# Substitutions in a minibinder against an acyl carrier protein

Target, the Act minimal PKS acyl carrier protein from Amycolatopsis cihanbeyliensis: MRTFTFADLQDALDASLGAGNAIPLYEHNLDTTYDELGVDSLTLYELVTRIQDNFAVAVTDDQVDQMTTPRRTLDTVNARLADGAETTA

Starting design, a 93-residue helical minibinder: SEIVRLARLILSYIKEDIEELKRKGLDKKFEFAERIKDRYIEELEEYERAKDEKEKKKIGRRMAMLVRIYLRDVLKREEVEKLRKKLLEVVNQ

Computed backbone of the complex, before any changes:
Amino acid sequence: MRTFTFADLQDALDASLGAGNAIPLYEHNLDTTYDELGVDSLTLYELVTRIQDNFAVAVTDDQVDQMTTPRRTLDTVNARLADGAETTA
Amino acid sequence: SEIVRLARLILSYIKEDIEELKRKGLDKKFEFAERIKDRYIEELEEYERAKDEKEKKKIGRRMAMLVRIYLRDVLKREEVEKLRKKLLEVVNQ
Repeated sequence: MRTFTFADLQDALDASLGAGNAIPLYEHNLDTTYDELGVDSLTLYELVTRIQDNFAVAVTDDQVDQMTTPRRTLDTVNARLADGAETTA
Repeated sequence: SEIVRLARLILSYIKEDIEELKRKGLDKKFEFAERIKDRYIEELEEYERAKDEKEKKKIGRRMAMLVRIYLRDVLKREEVEKLRKKLLEVVNQ
């Protein structure tokens, strides 16, 4: 069973932000909202899309709404990976 | 296809809204709406190129997600909201 890690989230966020825009994640800012981190909703869309493609996982609109922080993203994706054997890339 | 038809109807409303935002001088909303439209068009083009049904469903859900962001952060328009619901219904069949 594949696990979605802190490093995986940082990599996906880096890719979603593009060149010249870095938002480093730390243990202490995992509960900071994406809005406060400077991640706009389109960047979050890019992030979720990359995660879904790379980890063969699907999330619902409600789950994306609940992904207000990096911690919630980690928790949601890992929950989907535990359930998501039926979801394919 | 029905998904392409629905997606293009949504796009037409979004383009209409973008022109109105530009006319009203709502520059930040205009610029953000333009970014969403560009990504949506890319996804629609990818949908039309895709041959695998599982891939098509993934792209369809991504288009619906972009429309959700549009409705939340740019302009809540009832016609688009209804078309998004229909799009998701068809995608999830």

The target site combined a hydrophobic patch (L42, Y45, V48, V64), the polar S41 and T49, and several acidic residues (D40, E46, D53, D61, D65). The binder faced it mainly with helices 2 and 3. All structures and outcomes below were computed, and none came from an assay.

Every substitution was made in the binder, and the residues it touched belong to the target. Each trial was built on, and compared with, the best design so far, called the current lead.

## Trial 1: E43I, M65E, R68H

Binder E43 had hydrogen-bonded to target Y45, and M65 had packed against Y45, V48 and V64. R68 had lain against D61 and formed a salt bridge with D65.

The substitutions were predicted to boost binding greatly, and all were carried forward. I43 packed on Y45, while E65 kept only its Y45 contact. H68 rested against D61 and D65 and hydrogen-bonded to D65. Binder R62 exchanged its packing on Y45 for a backbone hydrogen bond, and I69 lost touch with that ring. A nonpolar neighbour for the tyrosine or a compact partner for the aspartates may have helped, but their effects were not separated.

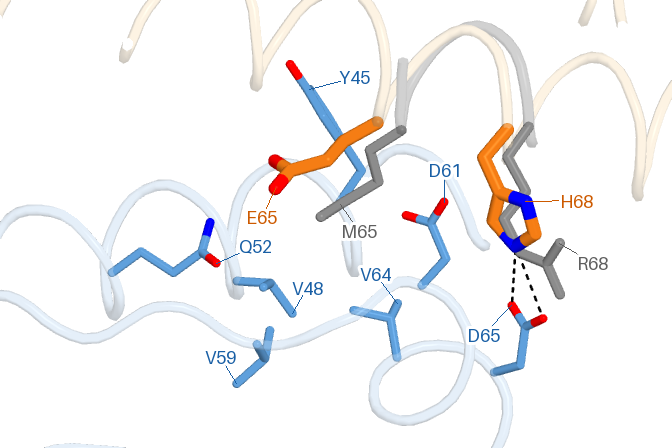
M65E and R68H near target Y45, V48, V64, D61 and D65, with old side chains gray, new ones orange and target residues blue. Throughout, dashed lines are the polar contacts of just the one model drawn; a bond that most other predictions lack is treated as absent in the text.

## Trial 2: R35M, R62K, H68K

Binder R35 had paired with target D40 and packed on L42. R62 had contacted Y45 and T49, and H68 had sat against D61 and D65.

Predicted binding was much weaker. M35 kept L42 but lost the salt bridge. K62 added a bridge to D53, and K68 formed one with D65, while binder R72 lost its own to D65. The new charge pairs apparently did not compensate for the lost contacts.

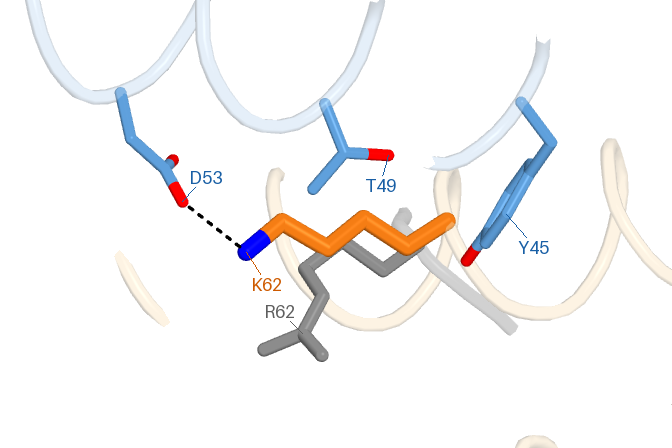
R62K beside target Y45, T49 and D53.

## Trial 3: R72E, D73S

Binder R72 had formed a salt bridge with target D65, and D73 a hydrogen bond with S41.

The variant ranked far lower. S73 preserved the hydrogen bond, but E72 found no stable partner. Reversing a charge beside an aspartate was the likelier cause.

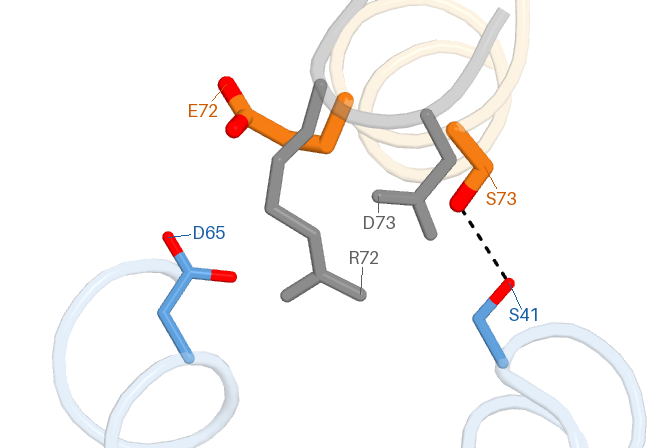
R72E and D73S with target S41 and D65.

## Trial 4: R35Y, I36Y, L66F

Binder R35 had engaged target D40 and L42, I36 had grazed L42, and L66 had packed on Y45.

By the model, this design was far less likely to bind, and it could not be placed reliably on the target. The aromatic rings may have crowded the hydrophobic patch, and tyrosine could not replace the charge of R35.

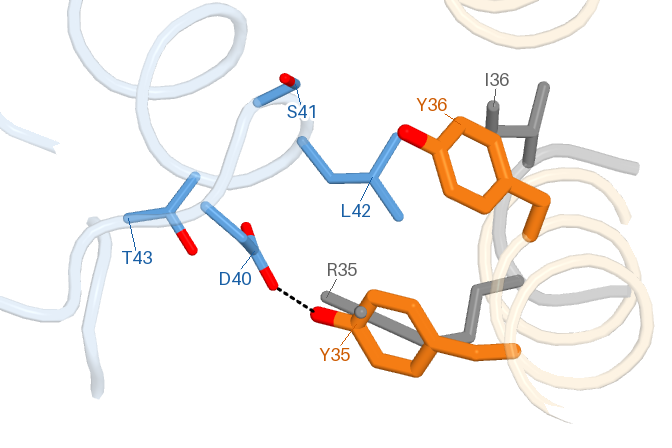
R35Y and I36Y near target D40, S41, L42 and T43.

## Trial 5: L66N, H68Y

Binder L66 had leaned on target Y45, and H68 on D61 and D65.

The pair was predicted to diminish binding sharply, with no dependable bound structure. Asparagine is a polar replacement for a packing leucine, and tyrosine is bulkier than histidine, so either could have disturbed the fit.

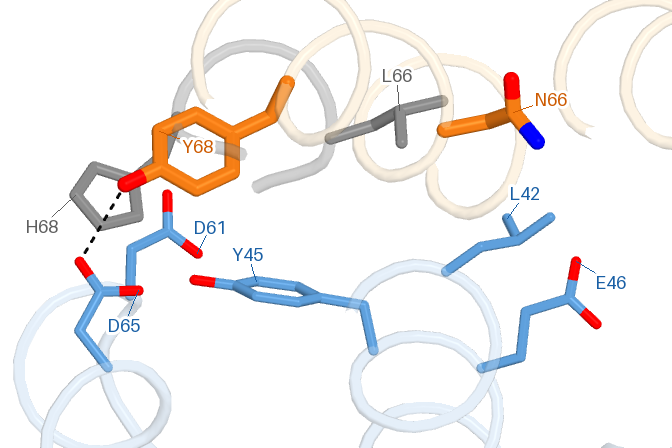
L66N and H68Y near target Y45, D61 and D65.

## Trial 6: R39K, R62E, R84M

Binder R39 had formed a salt bridge with target E46, as R84 in helix 4 had with D61. R62 had touched Y45 and T49.

This variant ranked far below the current lead, and its position on the target was uncertain. Removing one positive charge and reversing another probably suited the acidic surface poorly.

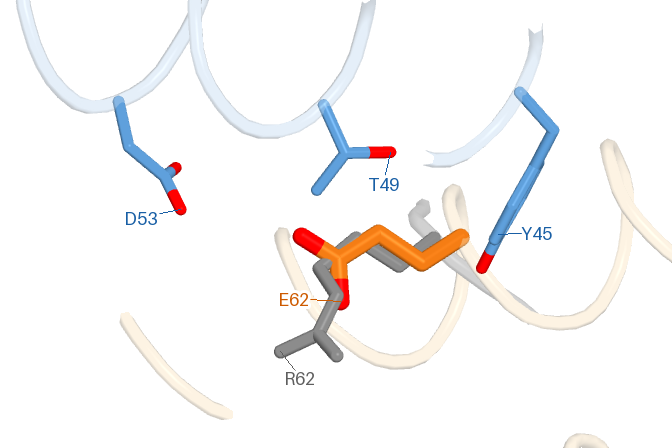
R62E beside target Y45, T49 and D53.

## Trial 7: R39N, K58H

Binder R39 and K58 had made salt bridges with target E46 and D53, respectively.

Predicted binding was again much weaker, and no convincing complex emerged. Asparagine and histidine are shorter and mostly uncharged, so both charge pairs were probably lost.

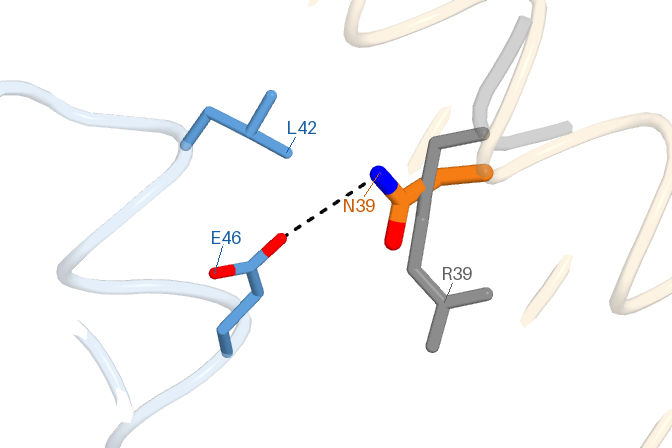
R39N near target L42 and E46.

## Trial 8: E65M, H68K, R72K

Binder E65 had packed on target Y45. H68 had touched D61 and D65, and R72 had paired with D65.

The design was predicted to bind more weakly. M65 reached V64 as well as Y45, and K68 bridged to D65, but K72 only brushed that aspartate. The lysines kept positive charge nearby, yet may have matched the site less well than histidine and arginine.

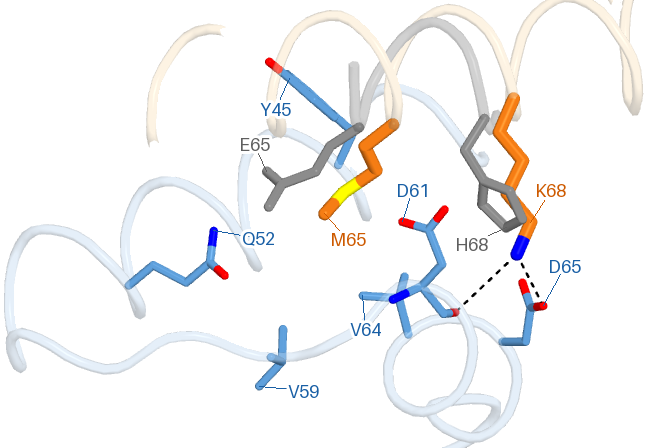
E65M and H68K with target Y45, V64, D61 and D65.

## Trial 9: I36T, R39A, R84H

Binder I36 had lightly touched target L42, while R39 and R84 had paired with E46 and D61.

The model judged this variant much less likely to bind and gave it no trustworthy placement. As in trial 6, both arginines were replaced, and losing their long reach to the carboxylates was a plausible cause.

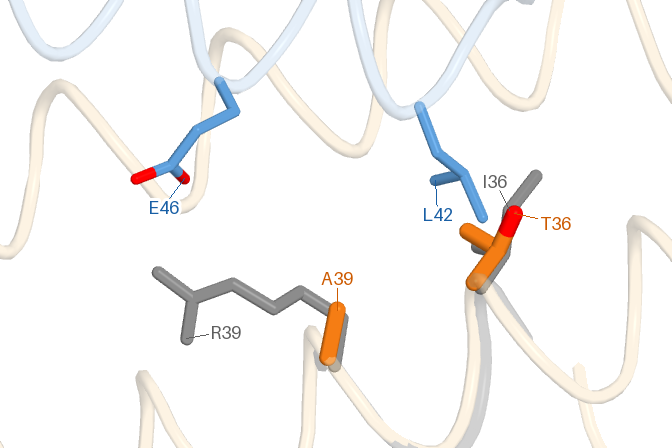
I36T and R39A near target L42 and E46.

## Trial 10: S1D, H68K, R84K

Binder S1 had made no lasting target contact. H68 had met target D61 and D65, and R84 had bridged to D61.

The result ranked much lower. The new aspartate stayed off the interface, K68 contacted only D65, and K84 had no steady partner. Both positions had let go of target D61, which suggested that positive charge alone was not enough there.

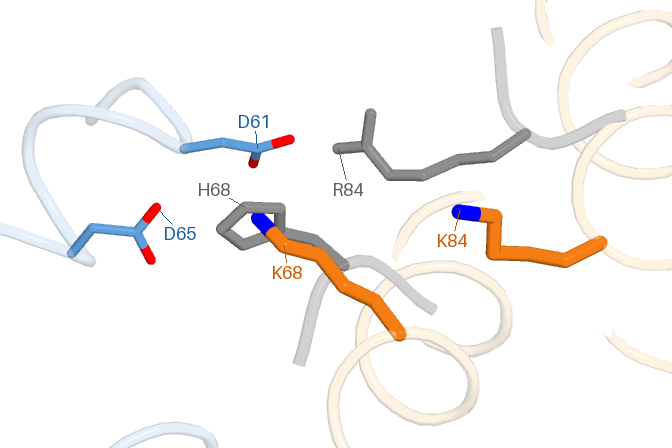
H68K and R84K beside target D61 and D65.

## Trial 11: K15I, E65M

Binder K15, in helix 1, had no steady contact with the target, and E65 had touched only target Y45.

Predicted binding was stronger, and this design became the current lead. I15 stayed off the interface, while M65 packed against Y45, V48 and V64. A flexible, nonpolar methionine probably suited this patch better than a carboxylate, although an indirect effect of K15I could not be excluded. This suggested that trial 1 had gained despite M65E, and that the lysines had caused the loss in trial 8.

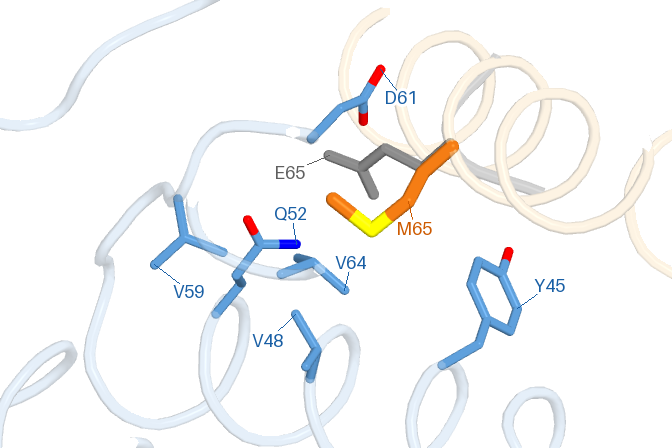
E65M with target Y45, V48 and V64.

## Trial 12: I36L, L66A, N92L

Binder I36 had skimmed target L42, L66 had packed on Y45, and N92 had no regular partner on the target.

These substitutions were predicted to diminish binding greatly. The contacts hardly changed and did not explain the loss. A66 still touched Y45, though its small side chain may have supported the ring less well.

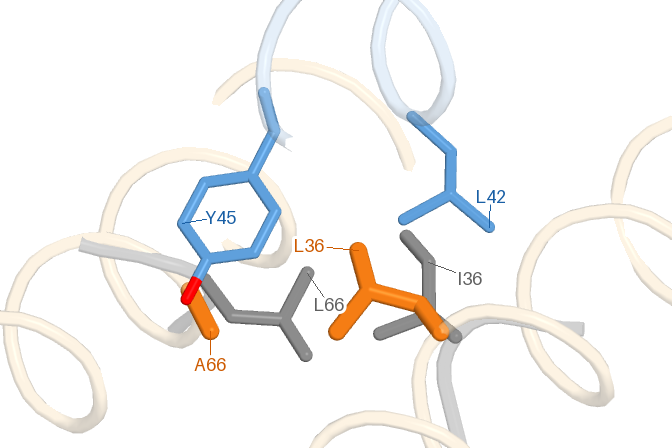
I36L and L66A beside target L42 and Y45.

## Trial 13: I59L, R61E, H68K

Binder I59 and R61 had made no stable target contacts, whereas H68 had rested on target D61 and D65.

The variant ranked lower than the current lead. L59 and E61 remained uninvolved. K68 bridged to D65 but left D61, while binder R72 lost its salt bridge and R39 its packing on E46. Lysine may have competed with R72 for D65, and the added negative charge may also have counted against the design.

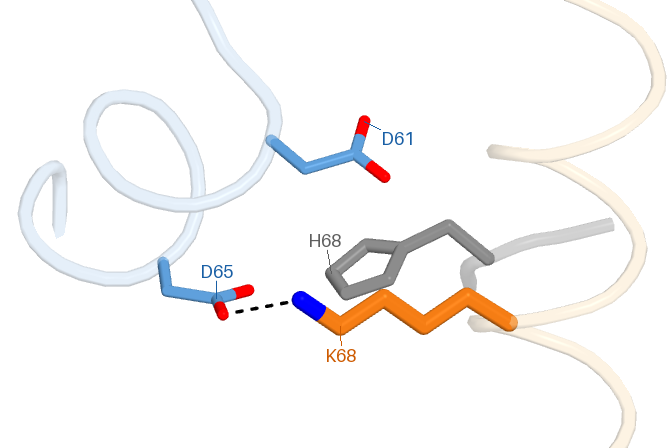
H68K beside target D61 and D65.

## Trial 14: F32Y, I36L

Binder F32 had packed on target L42, which I36 had only grazed.

The design was predicted to bind far more weakly. Yet Y32 added hydrogen bonds to S41 and the L42 backbone, and both L36 and R39 packed on L42. The contacts offered no clear explanation, though burying a hydroxyl can cost more than its hydrogen bonds repay.

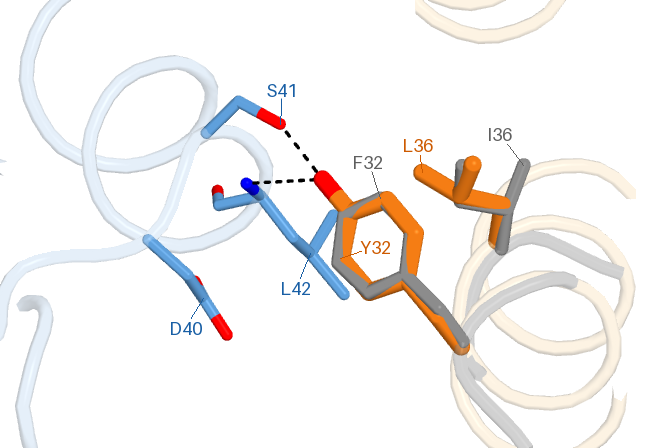
F32Y and I36L with target D40, S41 and L42.

## Trial 15: F32Y, R39Y

Binder F32 had rested on target L42, and R39 had packed and paired with E46.

By the model, binding was much less likely. Y32 hydrogen-bonded to S41 and to the backbone of S41 and L42. Y39 packed on Y45 and E46 but could not form the salt bridge, a loss that may have outweighed the additions.

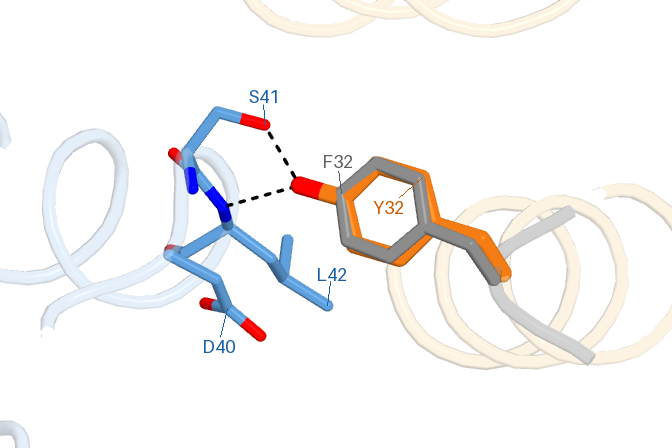
F32Y near target D40, S41 and L42.

## Trial 16: F32W, K58E, M63G

Binder F32 had packed on target L42. In the current lead, K58 had only just reached D53, and M63 had brushed Y45.

This combination ranked far lower. W32 covered D40 and L42, while E58 and G63 made no steady contact. The larger ring, an acid near D53, or a helix-destabilizing glycine could each have been responsible.

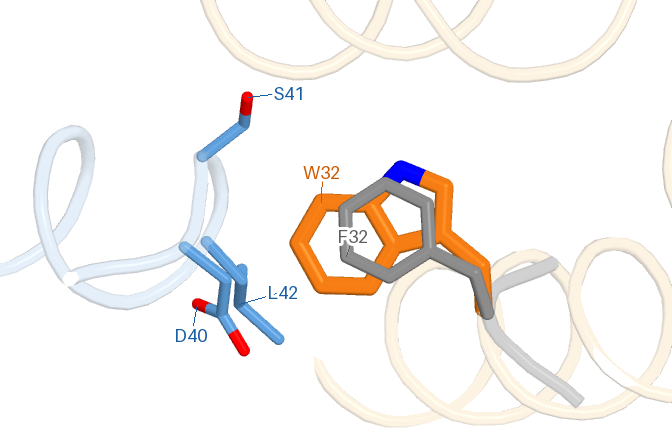
F32W near target D40, S41 and L42.

## Trial 17: F32Y, H68K

Binder F32 had contacted target L42, and H68 had packed on D61 and D65, hydrogen-bonding to the latter.

Predicted binding was far weaker. Y32 packed on D40 and L42 and hydrogen-bonded to the L42 backbone. K68 touched D61 and bridged to D65, and binder R72 gained a hydrogen bond to S41. These contacts did not account for the drop, but each substitution had appeared in other lower-ranked designs.

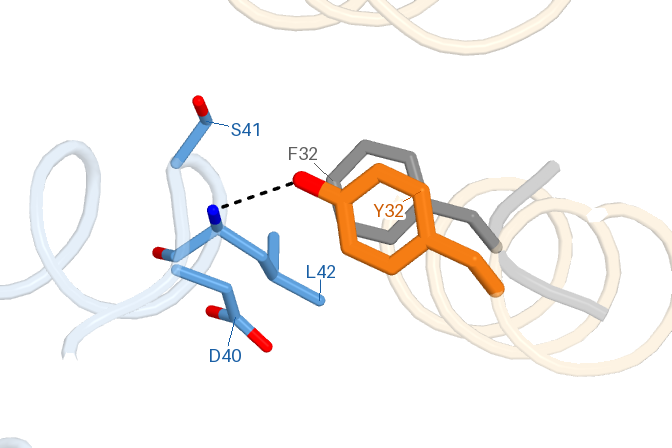
F32Y with target D40, S41 and L42.

## Trial 18: R39Y, H68K

Binder R39 had formed its salt bridge with target E46, and H68 had lain against D61 and D65.

The pair was predicted to diminish binding greatly. Y39 packed on L42 and Y45, leaving E46, while K68 touched D61 and bridged to D65. Losing the E46 pairing probably contributed. Binder I69 regained Y45, as in several other lower-ranked variants, so that contact was no sign of improvement.

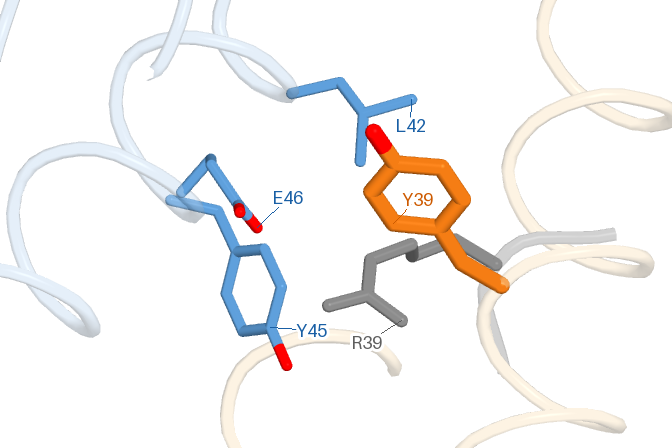
R39Y near target L42, Y45 and E46.

## The final design

The best design came from trial 11. It carried K15I, E43I and R68H, with the original methionine restored at position 65. It ranked far above the start, and its interface was modelled with confidence.

Final sequence: SEIVRLARLILSYIIEDIEELKRKGLDKKFEFAERIKDRYIEILEEYERAKDEKEKKKIGRRMAMLVHIYLRDVLKREEVEKLRKKLLEVVNQ

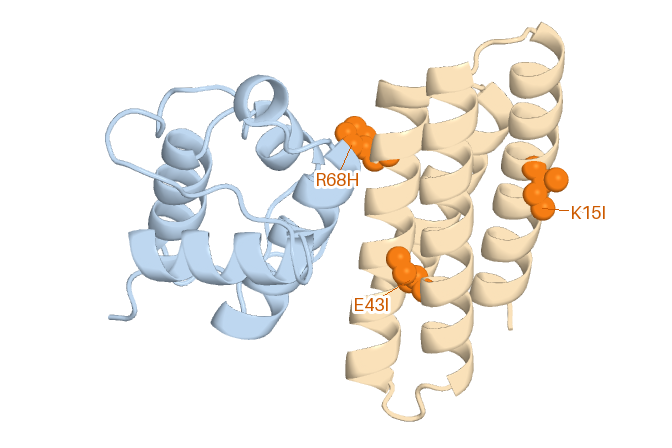
The whole final complex, with the target pale blue, the binder pale orange and side chains that differ from the start as orange spheres.

## What this target wants from a binder

The predictions favored nonpolar side chains over the hydrophobic patch: binder I43 and L66 on target Y45, M65 across Y45, V48 and V64, and F32 on L42. Around the patch they favored arginines, with binder R35, R39, R72 and R84 pairing with target D40, E46, D65 and D61, respectively. Binder R62 held Y45 and T49, D73 hydrogen-bonded to S41, and the compact H68 fitted against D61 and D65.

The predictions disfavored designs that replaced those arginines, even with lysine, or added acids facing the acidic rim. Designs also ranked lower with lysine or tyrosine at binder position 68, tyrosine or tryptophan at 32, or any tested replacement of I36 or L66. Because substitutions always came in groups, these preferences are inferences from recurring patterns, and extra hydrogen bonds or salt bridges did not by themselves signal stronger predicted binding.